User: How does a binder cover a site where greasy side chains lie among charged and polar ones? The target is a bacterial DUF503 domain-containing protein, and the binder is a 67-residue helical miniprotein.

Target: MLVGTLRVELLITDAFSLKEKRFILKSIKDKLRHRYNCSIAEIDYQDKWQHSVLGVALVSNDRRFIDAVIQKVLRTILEDHRIEVIDQLIEIF

Starting binder: SSEESERRYESIQEGARRVERLARRMGRPVSRREALRLAVRAVQRSGRPGSELSDEELARVILEAAQ

A model of the two together, with the target as the first chain:
């Protein structure tokens, strides 16, 4: 059993209130859950307007599948104009 | 660590304030939103914290965005 994880630290450039941040993050999380077989949650900075950490996880017995899904998730996040990725960490266990 | 993440975040916010001031002096004012994006770009390009970026590095990303 392999577990893939992605930790992305975000700057939410379009958020000027906690409500705006929550809307933007919900939009991103819903899109990712719809497109990919993964678990996703905000795991830090829930109280900050422009700062967030998202955690992504998936299980498989196929390392290439994990790598492919994580790269697609990361690409989707990087393409969103409302946010910037300021740090990322990929781990497979 | 949480402390490293806080430092990274604050450094980018400082870099963005410098971008705003520099862009205004260059006659190319940018919004806070764009200044943040430019600061992130400058950090990623240099590999250094936003607070440590030179005015030359910031000017480069400002000029590139105007194209």
């Amino acid at each position: 059993m392999l577990v893939g994880t992605l930790r992305v630290e975000l700057l939410i450039t379009d958020a000027f209130s906690l409500k705006e941040k929550r809307f933007i993050l919900k939009s991103i999380k819903d899109k990712l859950r719809h497109r990919y077989n993964c678990s996703i949650a905000e795991i830090d900075y829930q109280d900050k307007w422009q700062h967030s950490v998202l955690g992504v996880a998936l299980v498989s017995n196929d390392r290439r599948f994990i790598d492919a899904v994580i790269q697609k998730v990361l690409r989707t996040i990087l393409e969103d104009h409302r946010i910037e990725v300021i740090d990322q960490l990929i781990e497979i266990f | 660590s949480s402390e490293e993440s806080e430092r990274r975040y604050e450094s980018i916010q400082e870099g963005a304030r410098r971008v705003e001031r520099l862009a205004r002096r260059m006659g190319r004012p940018v919004s806070r939103r764009e200044a943040l994006r430019l600061a992130v770009r400058a950090v990623q390009r240099s590999g250094r914290p936003g607070s440590e970026l030179s005015d030359e590095e910031l000017a480069r990303v400002i000029l590139e965005a105007a194209q």

Advisor: It has to bury hydrocarbon without stranding polar groups away from water. Here its first two helices face the target's strand residues L11 and I86, acidic E9, D14, E84 and D87, and loop residues including Y45, Q50 and H51. Every structure and outcome here is computed, and none is measured. Each variant is compared with the baseline, the best design so far.

User: How would you classify the effect of R33Q+L36V+R37E on affinity?

Advisor: Strongly detrimental, by prediction. Binder R33 and R37 originally form salt bridges with target D14, R37 also pairs with E84, and binder L36 covers target L11 and T13. Removing positive charges and adding an acid plausibly disfavors this acidic patch, but no reliable binding arrangement emerges and no substitution is isolated.

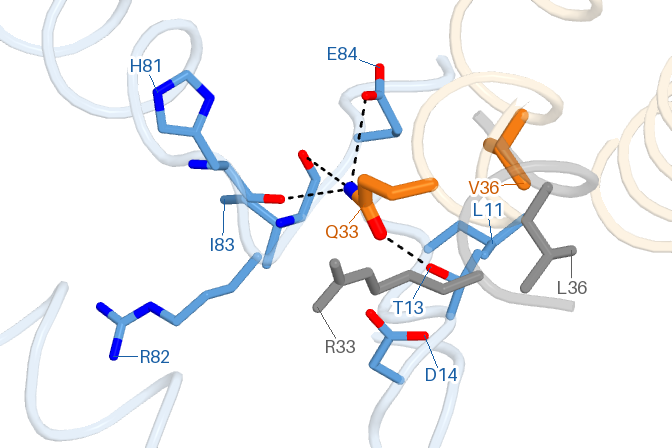
R33Q and L36V, with old side chains gray and new ones orange, near target L11, T13, D14 and E84 in blue. Each close-up shows one of several predicted models, with close polar atoms joined by dashes; the text follows the consensus of the predictions, so the two can differ.

User: What's the verdict on R8L+Y9F+Q13L?

Advisor: Unfavorable, with much weaker predicted binding. Leucines cannot reproduce binder R8's salt bridges to target E9 and D87, or binder Q13's hydrogen bond to target Q50, while phenylalanine drops Y9's hydroxyl. The complex is too uncertain to show new contacts.

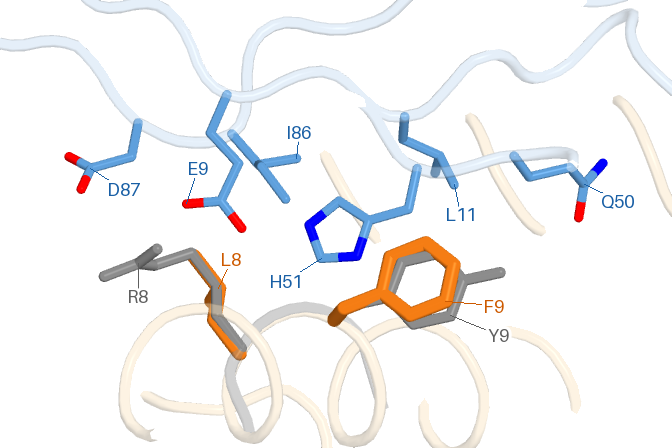
Y9F and R8L near target E9, L11, H51 and D87.

User: After Y9F alone, does the binder attach better?

Advisor: No, it is predicted to attach less well. Either ring rests against target L11, Q50 and H51. Binder I12 even gains contact with target L11, and binder R33 a hydrogen bond to target H81's backbone, so the contacts don't explain the decline.

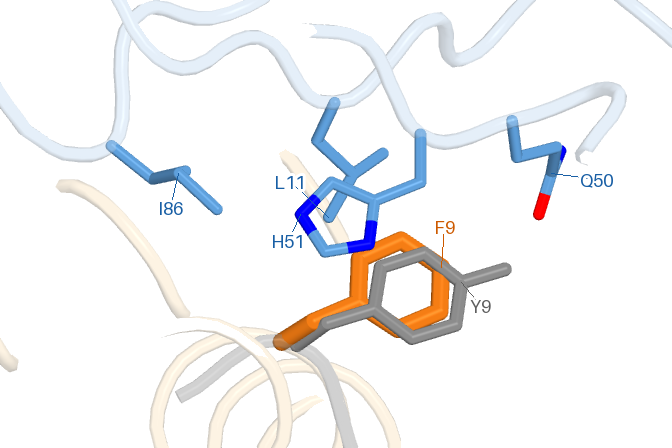
Y9F beside target L11, Q50, H51 and I86.

User: Does it bind better with S5T+R8K+L36Y?

Advisor: No, far worse in the prediction. Binder S5 originally hydrogen-bonds to target R7 and E9. Threonine adds a branch there, lysine offers fewer hydrogen-bond donors than R8, and tyrosine enlarges position 36. Any could disturb the fit, and the binder's placement is unresolved.

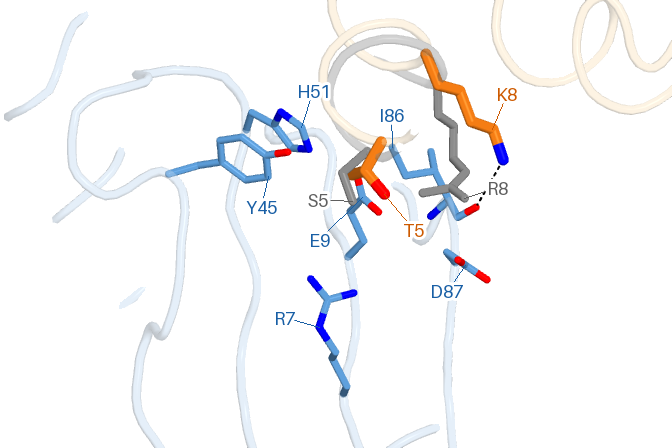
S5T and R8K near target R7, E9, Y45 and D87.

User: Does R8N compromise recognition of the target?

Advisor: Yes, predicted recognition suffers severely, leaving no dependable model of the complex. Binder R8 bridges target E9 and D87 while lying against I86. Short, neutral asparagine probably supplies neither the reach nor the charge.

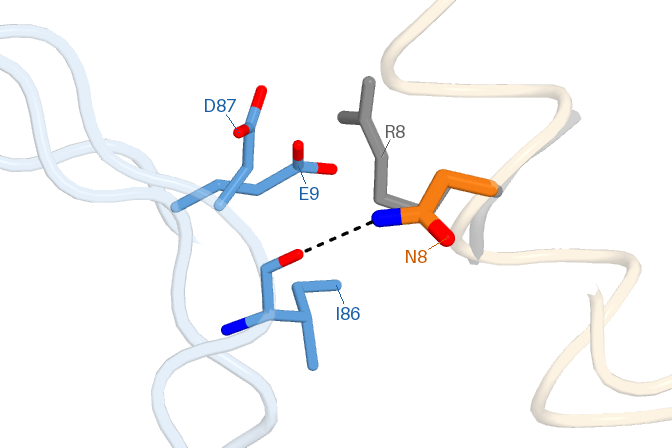
R8N beside target E9, I86 and D87.

User: Is L36F enhancing, neutral or detrimental?

Advisor: Highly detrimental to computed affinity. The binder's leucine fits against target L11 and T13. A rigid, larger ring may not fit there, although the variant cannot be placed well enough to confirm crowding.

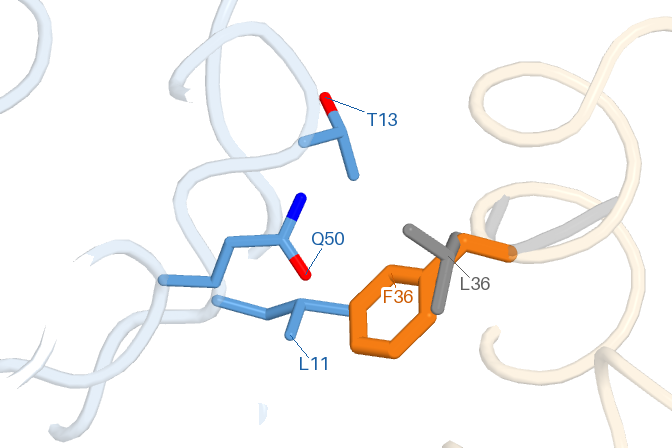
L36F overlaid on the earlier design's pose, with target L11, T13 and Q50.

User: What's the verdict on E6K+Y9F+L36K?

Advisor: Unfavorable, with weaker binding expected. The substitutions reverse a charge beside target Y45 and put a charge where leucine meets target L11. New contacts are uncertain, and since Y9F alone is also unfavorable, neither lysine can be singled out.

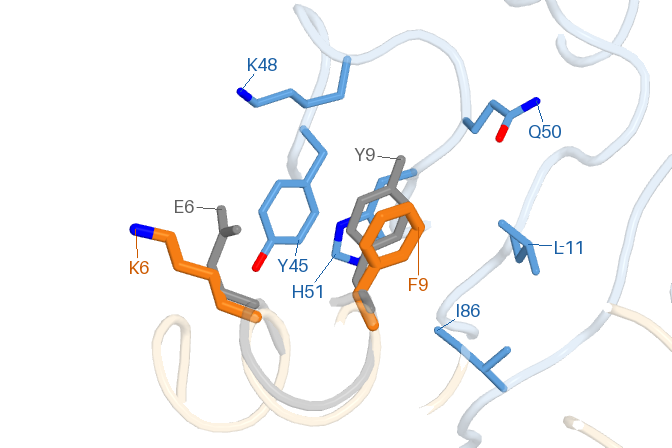
Y9F and E6K near target L11, Y45, Q50 and H51.

User: After L36Q, does the binder attach better than before?

Advisor: Yes, it is predicted to attach better, and L36Q enters the baseline. Glutamine keeps leucine's contacts with target L11 and T13 and adds a hydrogen bond to Q50, which probably suits this partly polar spot. Binder R33 also gains a hydrogen bond to target H81's backbone, though binder R8 now sits near the like-charged target R7.

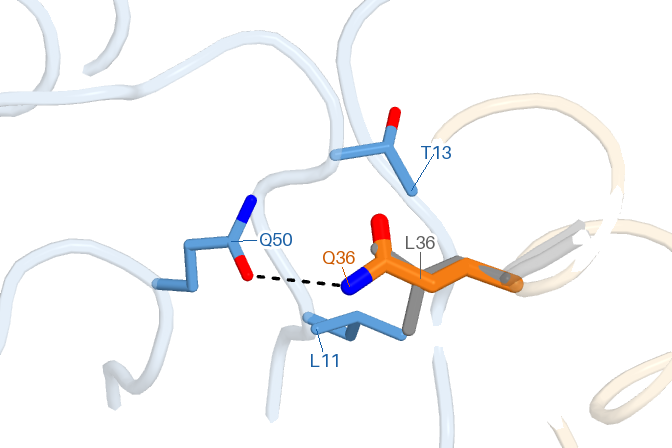
L36Q beside target L11, T13 and Q50.

User: Does it bind better with R37K?

Advisor: Yes, modelled binding improves, so R37K is carried forward. In the current baseline, binder R37 only leans on target E84. Lysine forms a salt bridge with E84, touches target T13 and hydrogen-bonds to H81's backbone. With charge unchanged, the gain likely reflects better placement of the shorter side chain.

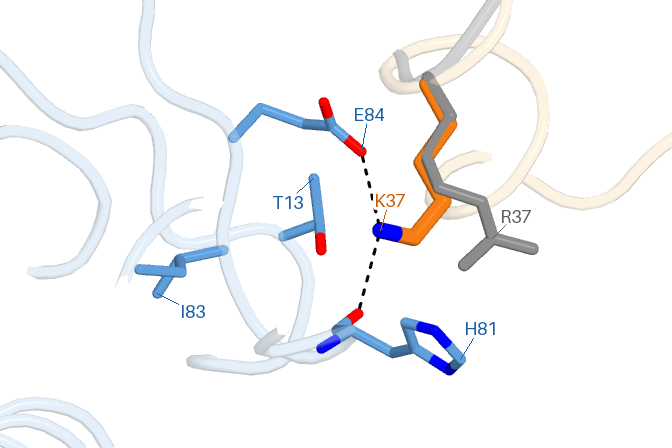
R37K among target T13, H81 and E84.

User: Does E6S compromise recognition?

Advisor: No, predicted recognition is about the same, and the baseline keeps E6. That glutamate only grazes target Y45 and H51. Serine makes hydrogen bonds with Y45, but binder K37 loses contact with target T13, perhaps offsetting them.

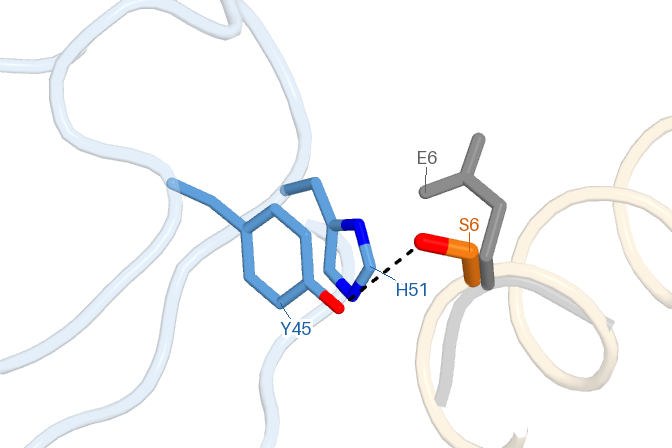
E6S beside target Y45 and H51.

User: How would you classify K37T?

Advisor: Detrimental to predicted affinity. Threonine touches and hydrogen-bonds to target E84, but gives up lysine's salt bridge and its contacts with target T13 and H81. Length and charge both appear useful here.

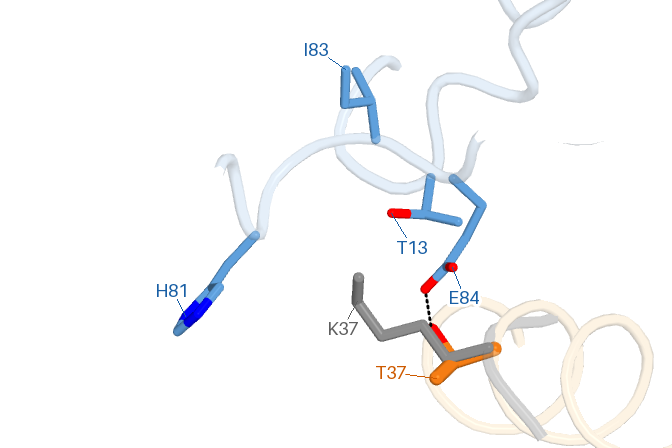
K37T among target T13, H81 and E84.

User: And the verdict on Y9N?

Advisor: Very unfavorable, with far weaker computed binding. The baseline's tyrosine spans target L11, Q50, H51 and I86. Small, polar asparagine would probably leave that surface poorly covered, though its own contacts cannot be established.

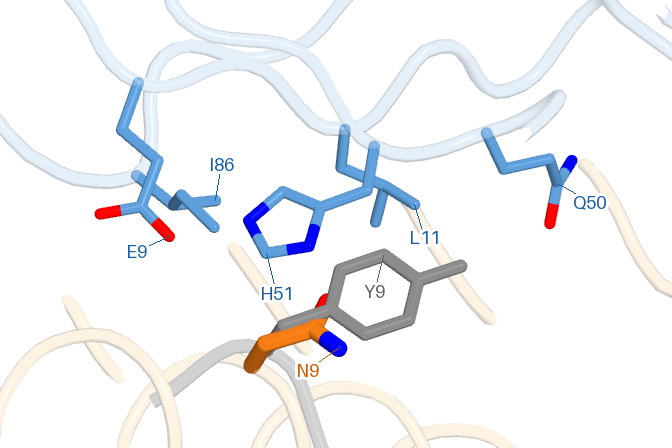
Y9N overlaid on the earlier design's pose, with target L11, Q50, H51 and I86.

User: Does the binder attach better after R8Y+Y9Q+V40Y?

Advisor: No, it is expected to attach far less well, with no trustworthy bound structure. It loses R8's charge and Y9's ring, and gains bulk where binder V40 meets target E84. Earlier losses at positions 8 and 9 suggest causes, but V40Y's share is unknown.

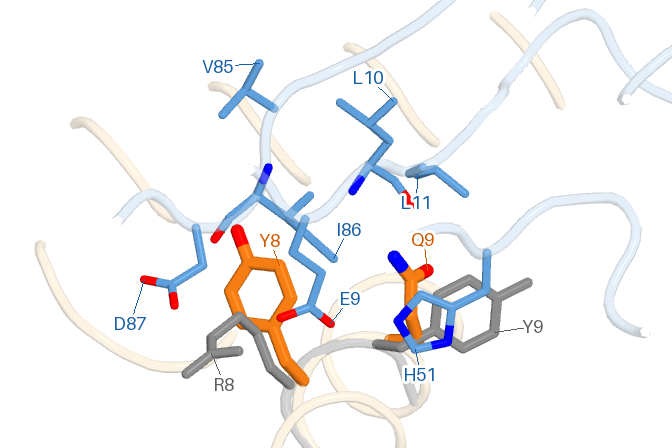
Y9Q and R8Y overlaid on the earlier design's pose, with target E9, L11, I86 and D87.

User: Does it bind better with Y9F+Q13M+E57D?

Advisor: Yes, better by prediction, and all three join the baseline. Binder F9 keeps tyrosine's contacts, while M13 trades glutamine's hydrogen bond to target Q50 for contact with target L11. Position 57, on the third helix, has no lasting target contact either way, and binder Q44 loses its hydrogen bond to target V85's backbone. Fuller hydrophobic coverage of L11 may explain the gain, given that Y9F alone was unfavorable earlier, but the baseline has since changed and no substitution can take sole credit.

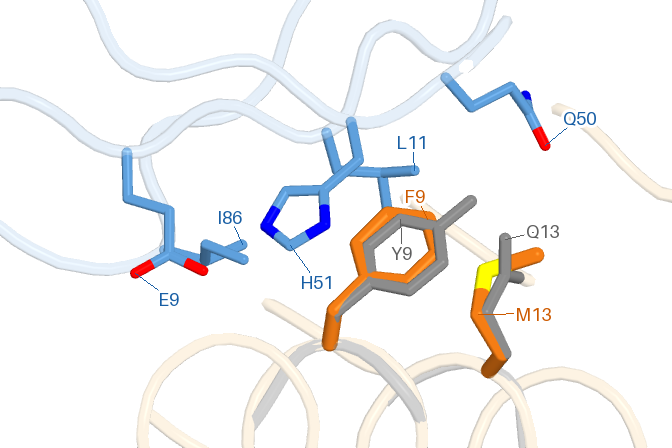
Y9F and Q13M near target L11, Q50, H51 and I86.

User: Does F9H compromise recognition?

Advisor: Yes, modelled recognition is badly compromised. Histidine retains target H51 but loses L11, Q50 and I86. Binder R8 no longer sits close to target R7, evidently without compensating. A smaller, polar ring seems inadequate for this hydrophobic patch.

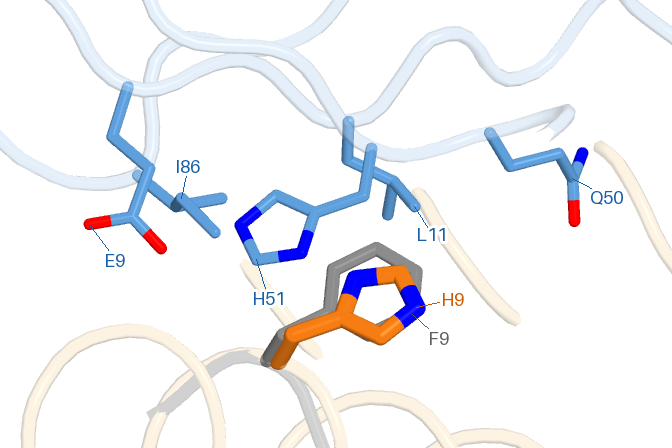
F9H beside target L11, Q50, H51 and I86.

User: Is S5M enhancing, neutral or detrimental?

Advisor: Detrimental to computed affinity. Methionine touches target E9 and Y45 but cannot replace serine's hydrogen bonds to target R7 and E9. Binder R8 also moves away from target R7 and I86. A small hydroxyl probably suits these charged neighbors better.

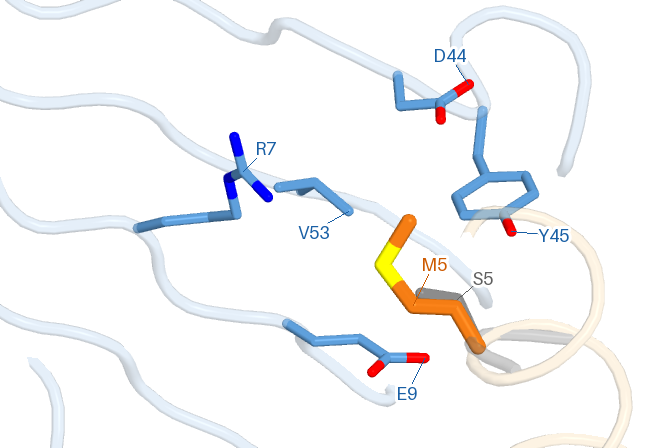
S5M near target R7, E9 and Y45.

User: What's the verdict on R33N?

Advisor: Unfavorable, with weaker predicted binding. Asparagine still touches target T13, but the salt bridge to D14 becomes a hydrogen bond, and the bond to H81's backbone disappears. Binder K37 also loses its salt bridge to target E84, suggesting that the two basic residues work together.

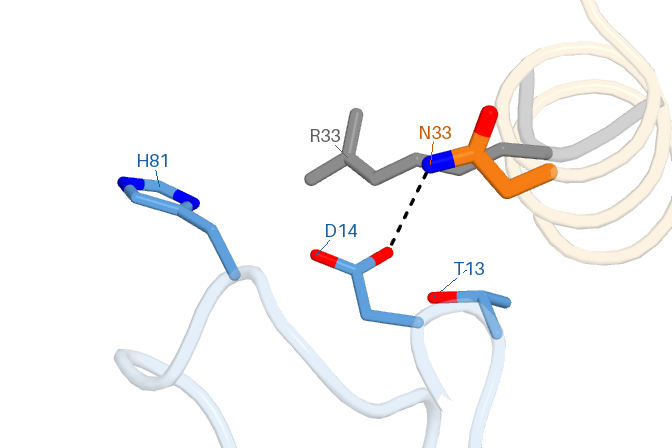
R33N beside target T13, D14 and H81.

User: After E6R+M13L+K37R, does the binder attach better?

Advisor: No, predicted attachment is far weaker. Binder R6 only brushes target Y45 and H51, and L13 scarcely reaches target L11, where methionine sat firmly. Binder R37 keeps the salt bridge to target E84 but loses T13 and H81. These losses apparently outweigh binder R32's new contacts with target T13, A15 and F16, though their shares cannot be separated.

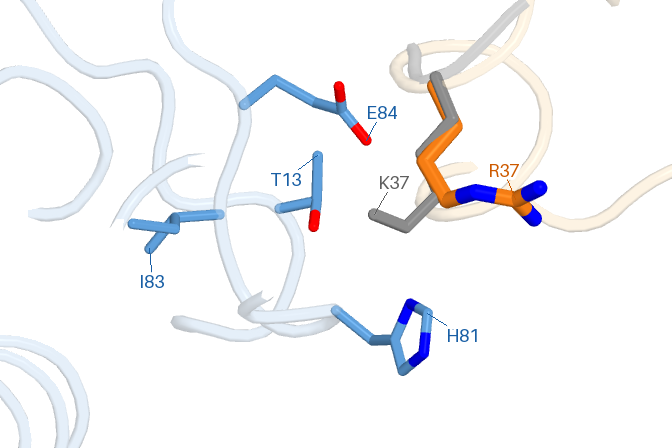
K37R among target T13, H81 and E84.

User: Which design is best overall?

Advisor: The one carrying Y9F+Q13M+L36Q+R37K+E57D. It is predicted to bind far better than the start, with a confidently modelled interface.

Its sequence is: SSEESERRFESIMEGARRVERLARRMGRPVSRREAQKLAVRAVQRSGRPGSELSDEDLARVILEAAQ

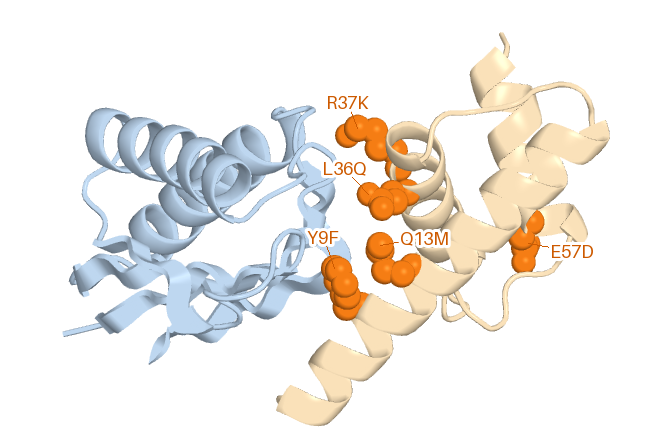
The whole final complex, with the target pale blue, the binder pale orange and side chains differing from the start as orange spheres.

User: What does this target want from a binder?

Advisor: The predictions favor a hydrophobic center flanked by well-placed polar groups. On the binder's first helix, that means a large aromatic ring at 9, with I12 and M13, covering target L11 and I86, although M13's benefit is never isolated. It also means serine at 5 for target R7 and E9, and arginine at 8 for target E9 and D87. Binder position 6 tolerates serine.

On the second helix, they favor arginine at 33 for target D14, glutamine at 36 for target L11 and Q50, and lysine at 37 for target E84 and H81's backbone, with binder V40 resting against that same glutamate.

They disfavor removing the positive charges at binder positions 8, 33 or 37, placing a smaller polar residue at 9, or introducing methionine at 5 or an aromatic ring at 36.